Designing a minibinder for the proofreading thioesterase EntH

The target, EntH, has this sequence: MPRSYLDDVRRPGQTVNPLFAFLGVKPVALERERAVLELPFRPEFVQGGGVMAGGLLAALADEAMAHVVLANLEPGRRTATVEMSVRYFRPVLEGALTATAELVHAGRRIVSVEAQVRDAAGRLAAKASGSFFILEPKAP

The starting binder, 63 residues long, has this one: MSQMDRVILRAFELLYEQYGDEFDNAEGNEVFEVEVEVDGDLFLAVFEVDKDGTVTLTIFLIN

Predicted complex (target, then binder):
Amino acid sequence: MPRSYLDDVRRPGQTVNPLFAFLGVKPVALERERAVLELPFRPEFVQGGGVMAGGLLAALADEAMAHVVLANLEPGRRTATVEMSVRYFRPVLEGALTATAELVHAGRRIVSVEAQVRDAAGRLAAKASGSFFILEPKAP
Amino acid sequence: MSQMDRVILRAFELLYEQYGDEFDNAEGNEVFEVEVEVDGDLFLAVFEVDKDGTVTLTIFLIN
């Protein structure tokens, strides 16, 4: 039976998103109202300065935002990030990261989204915003 | 991995490669820019360090 990407990516051992499988990203919620992604800690995530890589926080936020957009599209529709911004508030030295994303505004072709990245103690590490384009189906 | 994820990771690599010490020592109202090409698309990544040391990363397509 065919299954949606959003159902499949939540399954243990899933193969539909190799990056999530490789990094260990766990989708906690993939709903129209919000997407929540958890990234368990690994020592490899820490850069030479003793803090988790800023790029990793940004990528996790982008993925959370993309997934809440996908949760608001018909299965099989695609989206692409047009722009994003991330403001970093505090370093993360260890522990799991949680990214929570919500829609801000859903236009016909552009969706505005925001996300928060929190450390294991619930402290705000970063906030992100982004604009996502809803891709048109290819013309025959 | 999404195109934006690859842009993000590459942007940080280029930032440290081009501005490492300058970025690490930035303390206020400094801007660092890198251009990133992924899949034939050109992106501008702008890192801004404000007066309180807070960093903001903005990425957008410029072609």

The site on the target has two parts. One is a helical surface that includes G54, G55, A58, A59 and the acidic pair D62 and E63. The other is a strand running from T81 to Y88. The binder lays its first helix against the helical surface and pairs its third strand with the target's strand through backbone hydrogen bonds.

Every structure and outcome here is a computational prediction, and none comes from an assay. Each round edits the current lead, meaning the best design so far, and compares the variant with it. Edited positions always belong to the binder.

Round 1. Is a variant with V to E at position 55 and T to Y at position 58 likely to gain or lose affinity?

Result: It is predicted to lose a great deal, and the starting design remains the current lead. Both positions lie in the third strand, where V55 rests against the target's Y88 and shares a backbone hydrogen bond with it, and T58 hydrogen-bonds to the target's S85. The variant cannot be placed reliably on the target. The new charge, the added bulk or both may disturb the strand pairing.

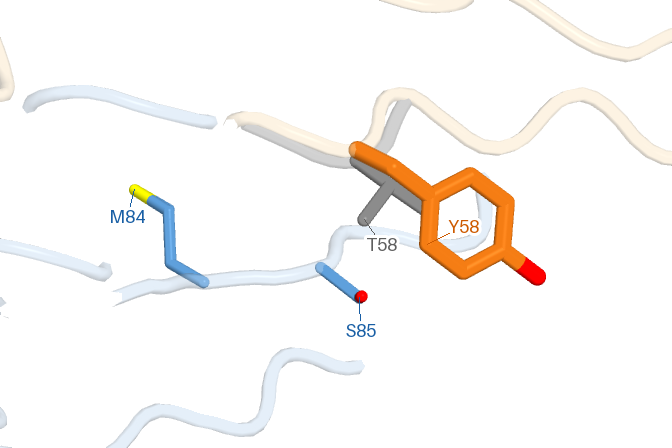
T to Y at position 58 is laid onto the earlier design's pose near target M84 and S85, with the old side chain gray, the new one orange and target residues blue. Dashes in these pictures mark polar contacts in a single prediction; the text counts only contacts that most of the models share.

Round 2. How does L to F at position 9 alter the way the binder recognises the target?

Result: Predicted recognition improves, and F9 is carried forward. From the first helix, leucine only grazes the target's G55, whereas phenylalanine lies against G55, L56 and A59. Glycine and alanine leave room at a helix surface, and the broad ring probably covers that space more fully.

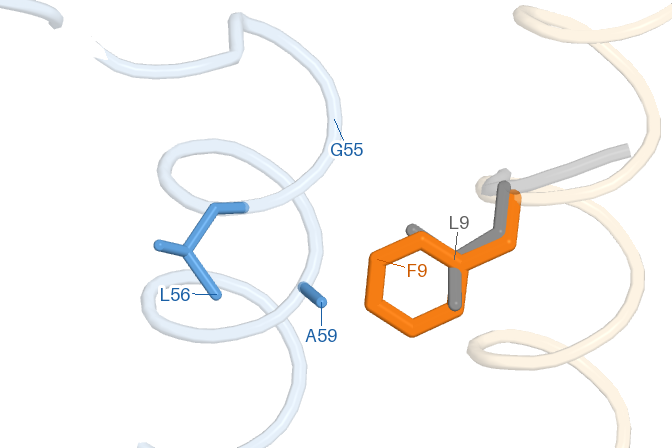
L to F at position 9 is shown with target G55, L56 and A59.

Round 3. With I to N at position 8 and F to I at position 9, in which direction does binding move, if at all?

Result: Sharply downward, by prediction. In the current lead, I8 nestles among the target's G55, A58, A59 and M84, with F9 alongside, while the variant has no dependable bound structure. A polar amide plausibly suits this nonpolar patch poorly, but the ring disappears at the same time, so the blame cannot be divided.

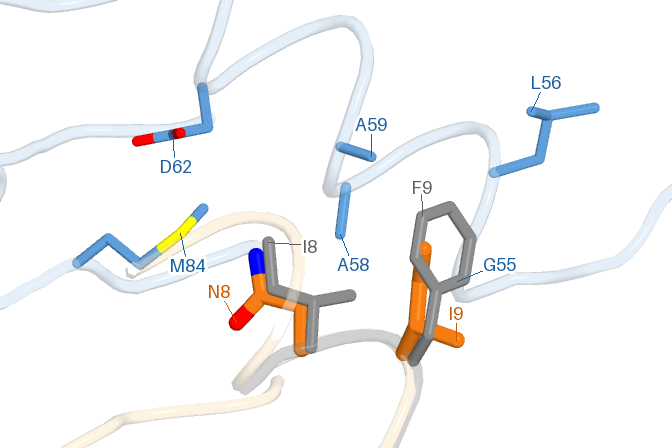
I to N at position 8 and F to I at position 9 are laid onto the earlier pose near target G55, L56, A58, A59, D62 and M84.

Round 4. Should T to S at position 58 raise or lower affinity?

Result: Likely neither; predicted affinity holds, and the current lead keeps T58. Threonine touches and hydrogen-bonds to the target's S85, while the smaller serine only skims M84 and S85. That hydrogen bond therefore seems to contribute little.

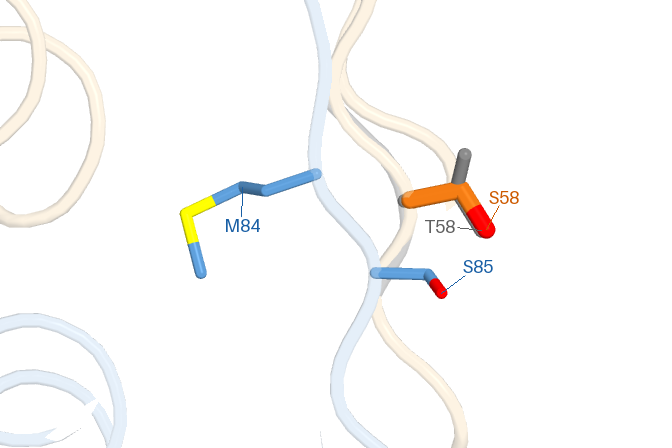
T to S at position 58 is shown with target M84 and S85.

Round 5. What does F to K at position 60 do to recognition of the target?

Result: Modelled recognition improves, and K60 joins the current lead. Phenylalanine at this third-strand position hardly reaches the target's V82 and E83, whereas lysine lies along E83. A polar, positive side chain is a reasonable neighbour for glutamate, although no salt bridge appears. The binder's T58 also loses its hydrogen bond to the target's S85, again suggesting that the bond is dispensable.

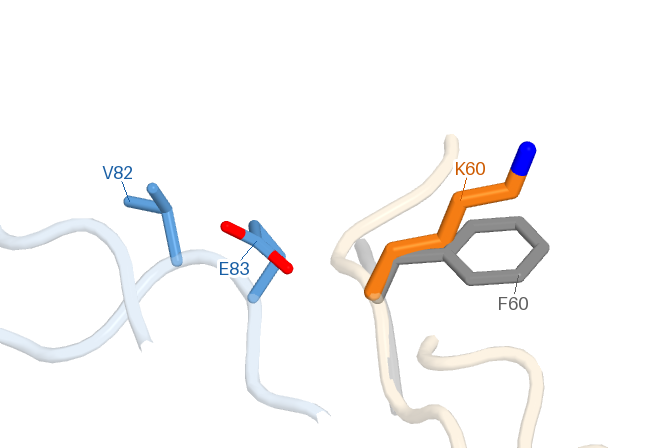
F to K at position 60 is shown with target V82 and E83.

Round 6. Which way, if either, does T to I at position 56 shift binding?

Result: Computed binding shows no clear shift, so T56 stays. This third-strand threonine brushes the target's S85, V86 and R87, and isoleucine settles more firmly against R87. Both side chains are branched in a way that suits strands, and the closer contact brings no evident benefit.

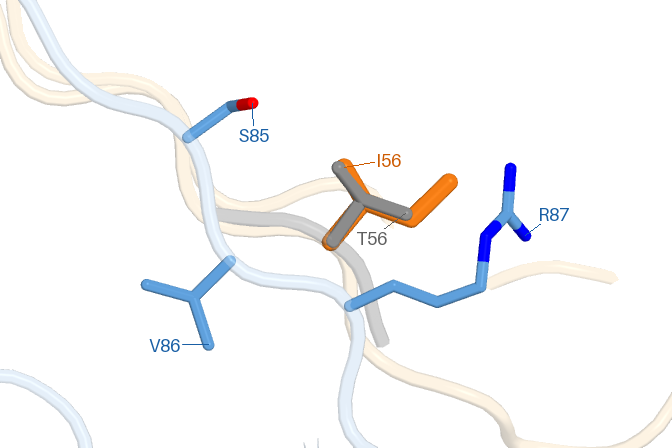
T to I at position 56 is shown with target S85, V86 and R87.

Round 7. Is affinity likely to rise or fall with K to T at position 60 and L to K at position 61?

Result: Affinity is expected to hold, and neither edit is kept. T60 meets the target's E83 as lysine does. Position 61 retains its hydrogen bond to the target's V82, which runs between backbones and so needs no particular side chain. A positive charge at position 60 may be unnecessary, though the new lysine next door could be compensating.

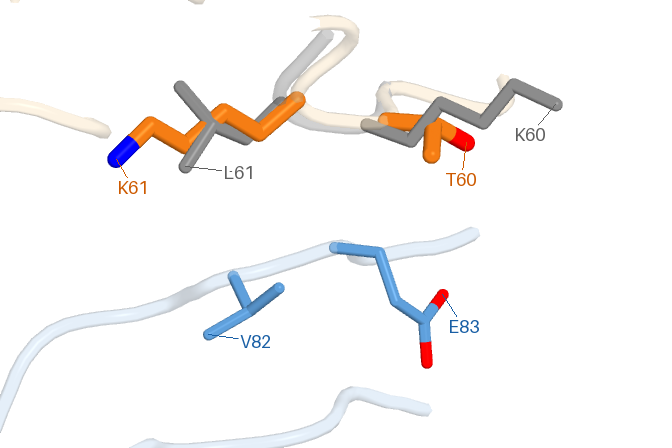
K to T at position 60 and L to K at position 61 are shown with target V82 and E83.

Round 8. How does M to G at position 4 affect recognition?

Result: Predicted recognition worsens greatly. Methionine reaches from the first helix to the target's D62, T81 and M84, spanning both parts of the site. Glycine keeps only faint contact with D62 and T81. Nearby, the binder's I8 loses touch with the target's A59, while the binder's D5 gains contact with A59 and a backbone hydrogen bond to D62. These gains apparently cannot replace the missing side chain, and glycine may also loosen the helix.

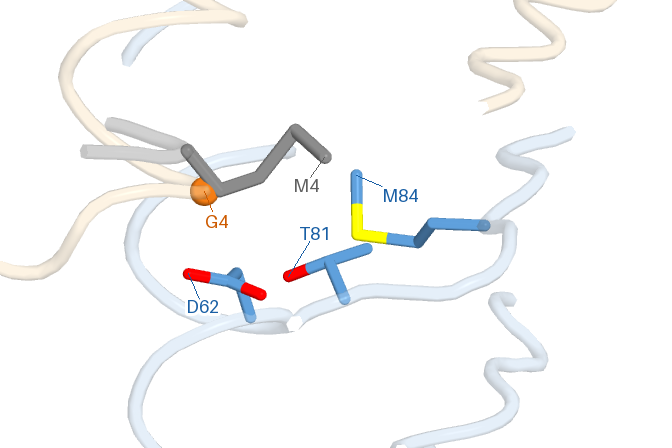
M to G at position 4 is shown with target D62, T81 and M84.

Round 9. For K to I at position 60, what is the direction of any change in binding?

Result: Downward; predicted binding deteriorates. Both residues lie against the target's E83, so contact alone does not explain the difference. Taken with rounds 5 and 7, it suggests that this acidic neighbourhood prefers a polar side chain to a hydrophobic one.

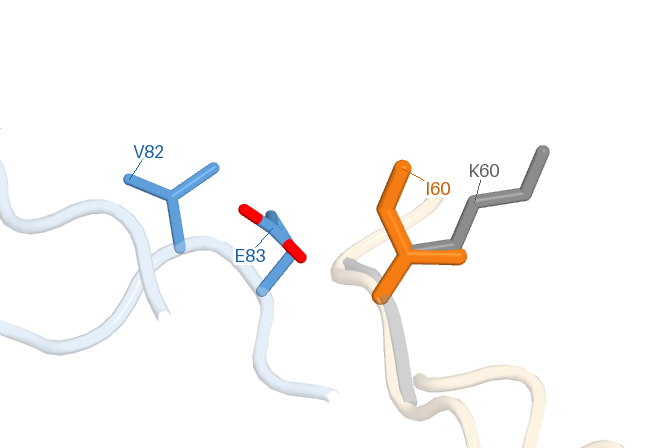
K to I at position 60 is shown with target V82 and E83.

Round 10. Does a variant with Y to Q at position 16 and V to I at position 55 stand to gain or lose affinity?

Result: It is predicted to gain, and both edits enter the current lead. Position 16, in the first helix, has no lasting contact with the target before or after. I55 keeps valine's backbone hydrogen bond and contact with the target's Y88, and the binder's T58 now leans on the target's S85. The larger isoleucine may fit the tyrosine ring better, but neither edit is tested alone, so neither can take the credit.

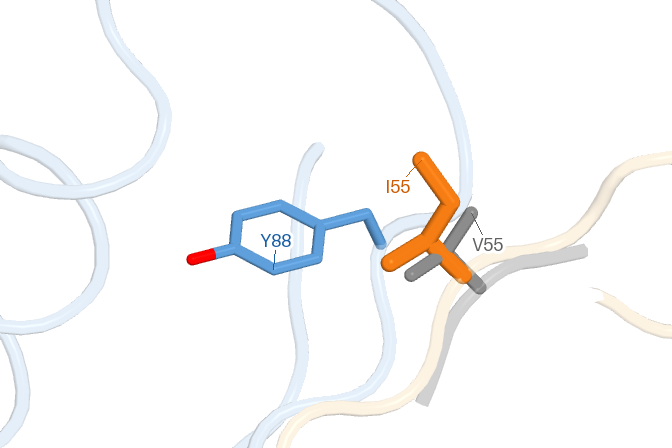
V to I at position 55 is shown with target Y88.

Round 11. How do F to R at position 12 and I to Q at position 59 change recognition?

Result: Modelled recognition becomes far worse. In the current lead, F12 in the first helix covers the target's G54 and G55, and I59 pairs its backbone with the target's M84. No trustworthy arrangement of the complex emerges for the variant. Arginine may be ill suited to the glycine surface, and glutamine may weaken the binder's strand.

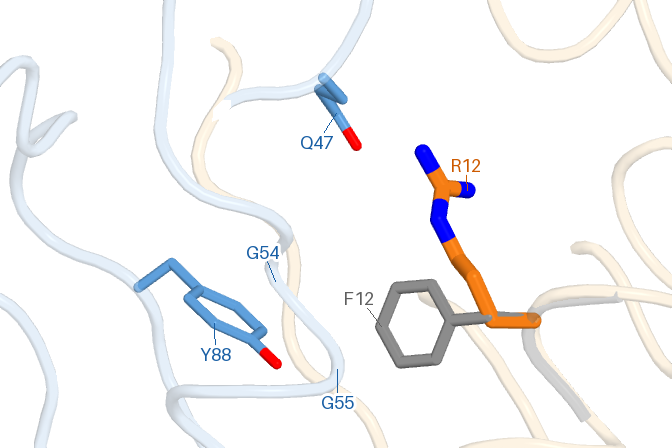
F to R at position 12 is laid onto the earlier pose near target Q47, G54, G55 and Y88.

Round 12. Does T to D at position 56 move binding up, down or not at all?

Result: Down, according to the prediction. Threonine lightly touches the target's V86 and R87, whereas aspartate sits against R87 and forms a salt bridge with it. That looks favorable and does not explain the loss. Aspartate is a poor strand former and is costly to strip of water, which may outweigh the charge pairing. The binder's T58 also slips away from the target's S85.

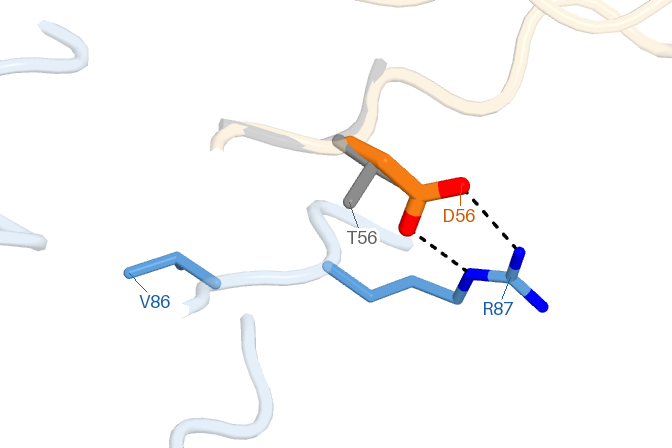
T to D at position 56 is shown with target V86 and R87.

Round 13. Is L to M at position 57 likely to add affinity or take it away?

Result: Likely neither; computed affinity stays about level, and L57 remains. Methionine preserves the backbone hydrogen bond to the target's V86 and adds contact with that residue, while the binder's T58 loses contact with the target's S85. The changes may cancel, or both may matter little.

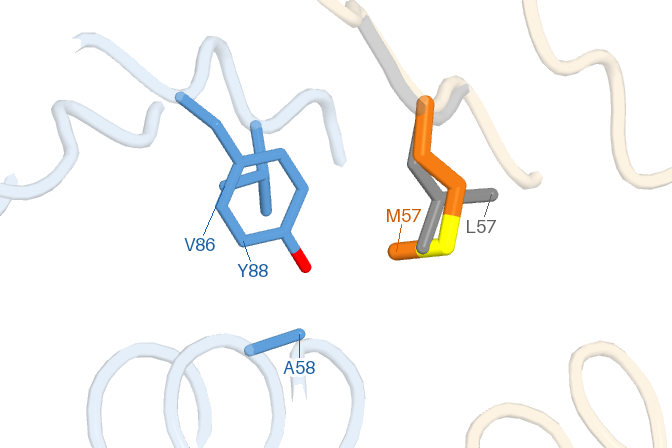
L to M at position 57 is shown with target A58, V86 and Y88.

Round 14. What happens to recognition with M to L at position 4?

Result: It is predicted to worsen. Leucine meets the same target residues as methionine, namely D62, T81 and M84. Elsewhere, the binder's D5 gains contact with the target's A59, and the binder's T58 parts from the target's S85. These contacts give no clear cause, but the longer, unbranched methionine may fit the space more comfortably.

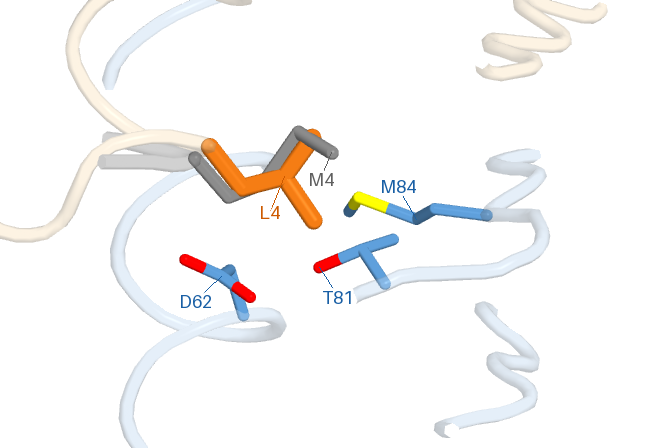
M to L at position 4 is shown with target D62, T81 and M84.

Round 15. In which direction, if any, does D to T at position 5 take binding?

Result: Downward; modelled binding weakens. This first-helix aspartate touches the target's E63 and holds its negative charge close to both D62 and E63. Threonine removes that apparent repulsion and hydrogen-bonds to both, so the local contacts do not account for the outcome. The contact between the binder's T58 and the target's S85 is lost, but that also happens without a net penalty in round 13.

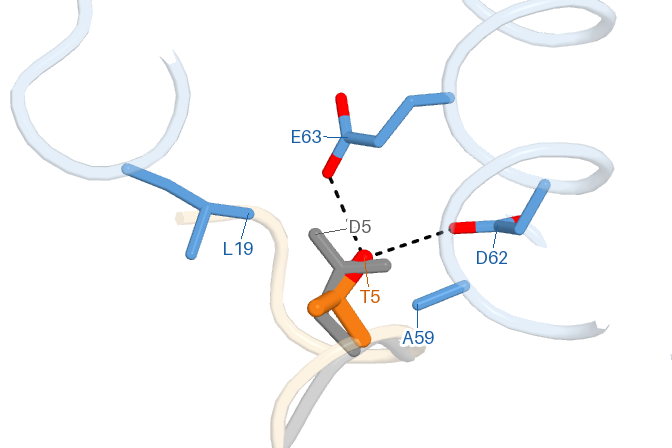
D to T at position 5 is shown with target L19, A59, D62 and E63.

Round 16. Would the binder gain or lose affinity with F to N at position 12?

Result: A large loss is predicted. Phenylalanine spreads over the target's G54 and G55, while asparagine scarcely reaches G55. Glycines leave the backbone exposed as a flat surface, which a ring can probably cover far better than a short polar group. A regained hydrogen bond from the binder's T58 to the target's S85 does not make up the difference.

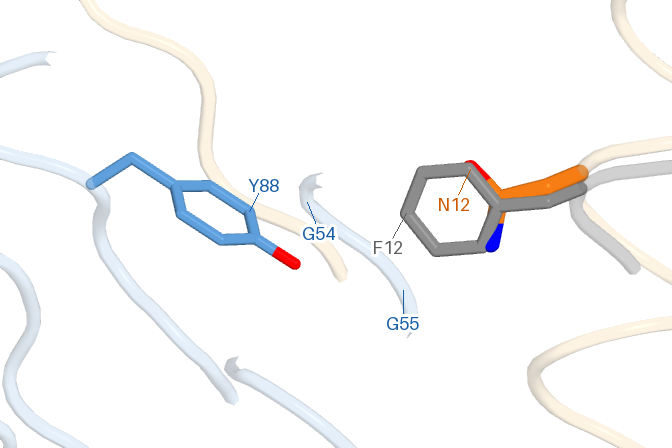
F to N at position 12 is shown with target G54, G55 and Y88.

Round 17. How does F to Y at position 12 alter recognition?

Result: Computed recognition worsens, though less than with asparagine. Tyrosine keeps a ring over the target's G54 and G55 and adds a hydrogen bond to Y88, while the binder's T58 loses touch with the target's S85. Accommodating the hydroxyl may cost more than its hydrogen bond returns.

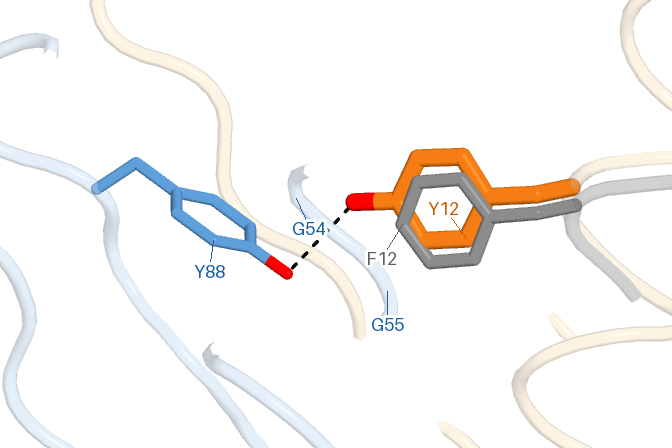
F to Y at position 12 is shown with target G54, G55 and Y88.

Round 18. Which way does binding go with F to N at position 12 and T to M at position 54?

Result: Predicted binding falls steeply, and the current lead stands. N12 again only grazes the target's G55. In the third strand, M54 keeps threonine's contact with the target's R87 and extends to F89. The binder's S2 and T56 gain hydrogen bonds to the target's E63 and R87 respectively, and its T58 leaves the target's S85. Since N12 alone is very damaging in round 16, the missing ring is probably enough to explain the fall.

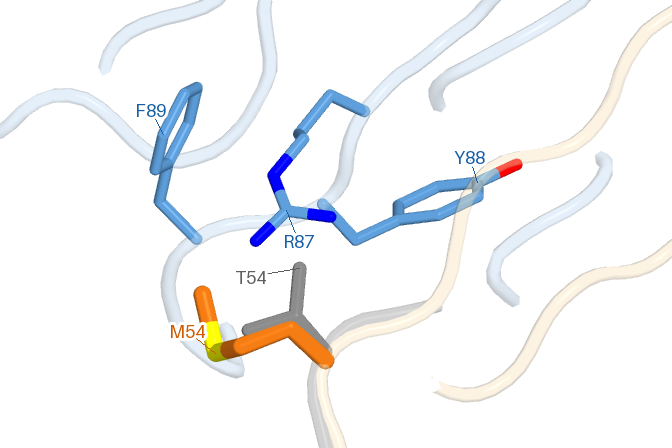
T to M at position 54 is shown with target R87, Y88 and F89.

The best design overall is the variant from round 10, which is predicted to bind far better than the start and has a confidently modelled interface. It carries L to F at position 9, Y to Q at position 16, V to I at position 55 and F to K at position 60.

Its sequence is: MSQMDRVIFRAFELLQEQYGDEFDNAEGNEVFEVEVEVDGDLFLAVFEVDKDGTITLTIKLIN

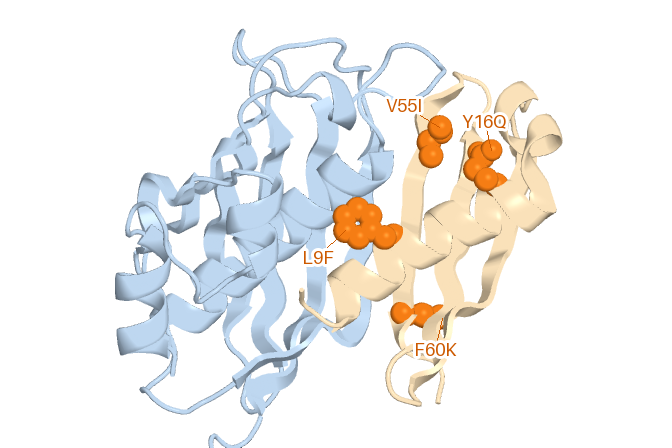
The whole final complex is shown with the target pale blue, the binder pale orange and the side chains that differ from the start as orange spheres.

Against this target, the predictions favor a helix with well-fitted hydrophobic side chains. Methionine at position 4 reaches the target's D62, T81 and M84, and isoleucine at position 8 sits among G55, A58, A59 and M84. Phenylalanines at positions 9 and 12 cover the small residues around the target's G55.

They also favor a strand in which binder positions 55, 57, 59 and 61 pair with the backbone of the target's Y88, V86, M84 and V82. The best design has a branched hydrophobic residue at position 55, and a polar residue such as lysine is preferred at position 60, beside the target's E83. Isoleucine at position 56, methionine at 57 and serine at 58 are each tolerated.

The predictions argue against shrinking position 4 or 12, and even against the close substitutes leucine at 4 and tyrosine at 12. They also disfavor a hydrophobic residue at position 60, aspartate at 56 and threonine at 5. Several of these edits add a hydrogen bond or salt bridge yet lower predicted affinity, so close nonpolar fit is the better guide on this surface.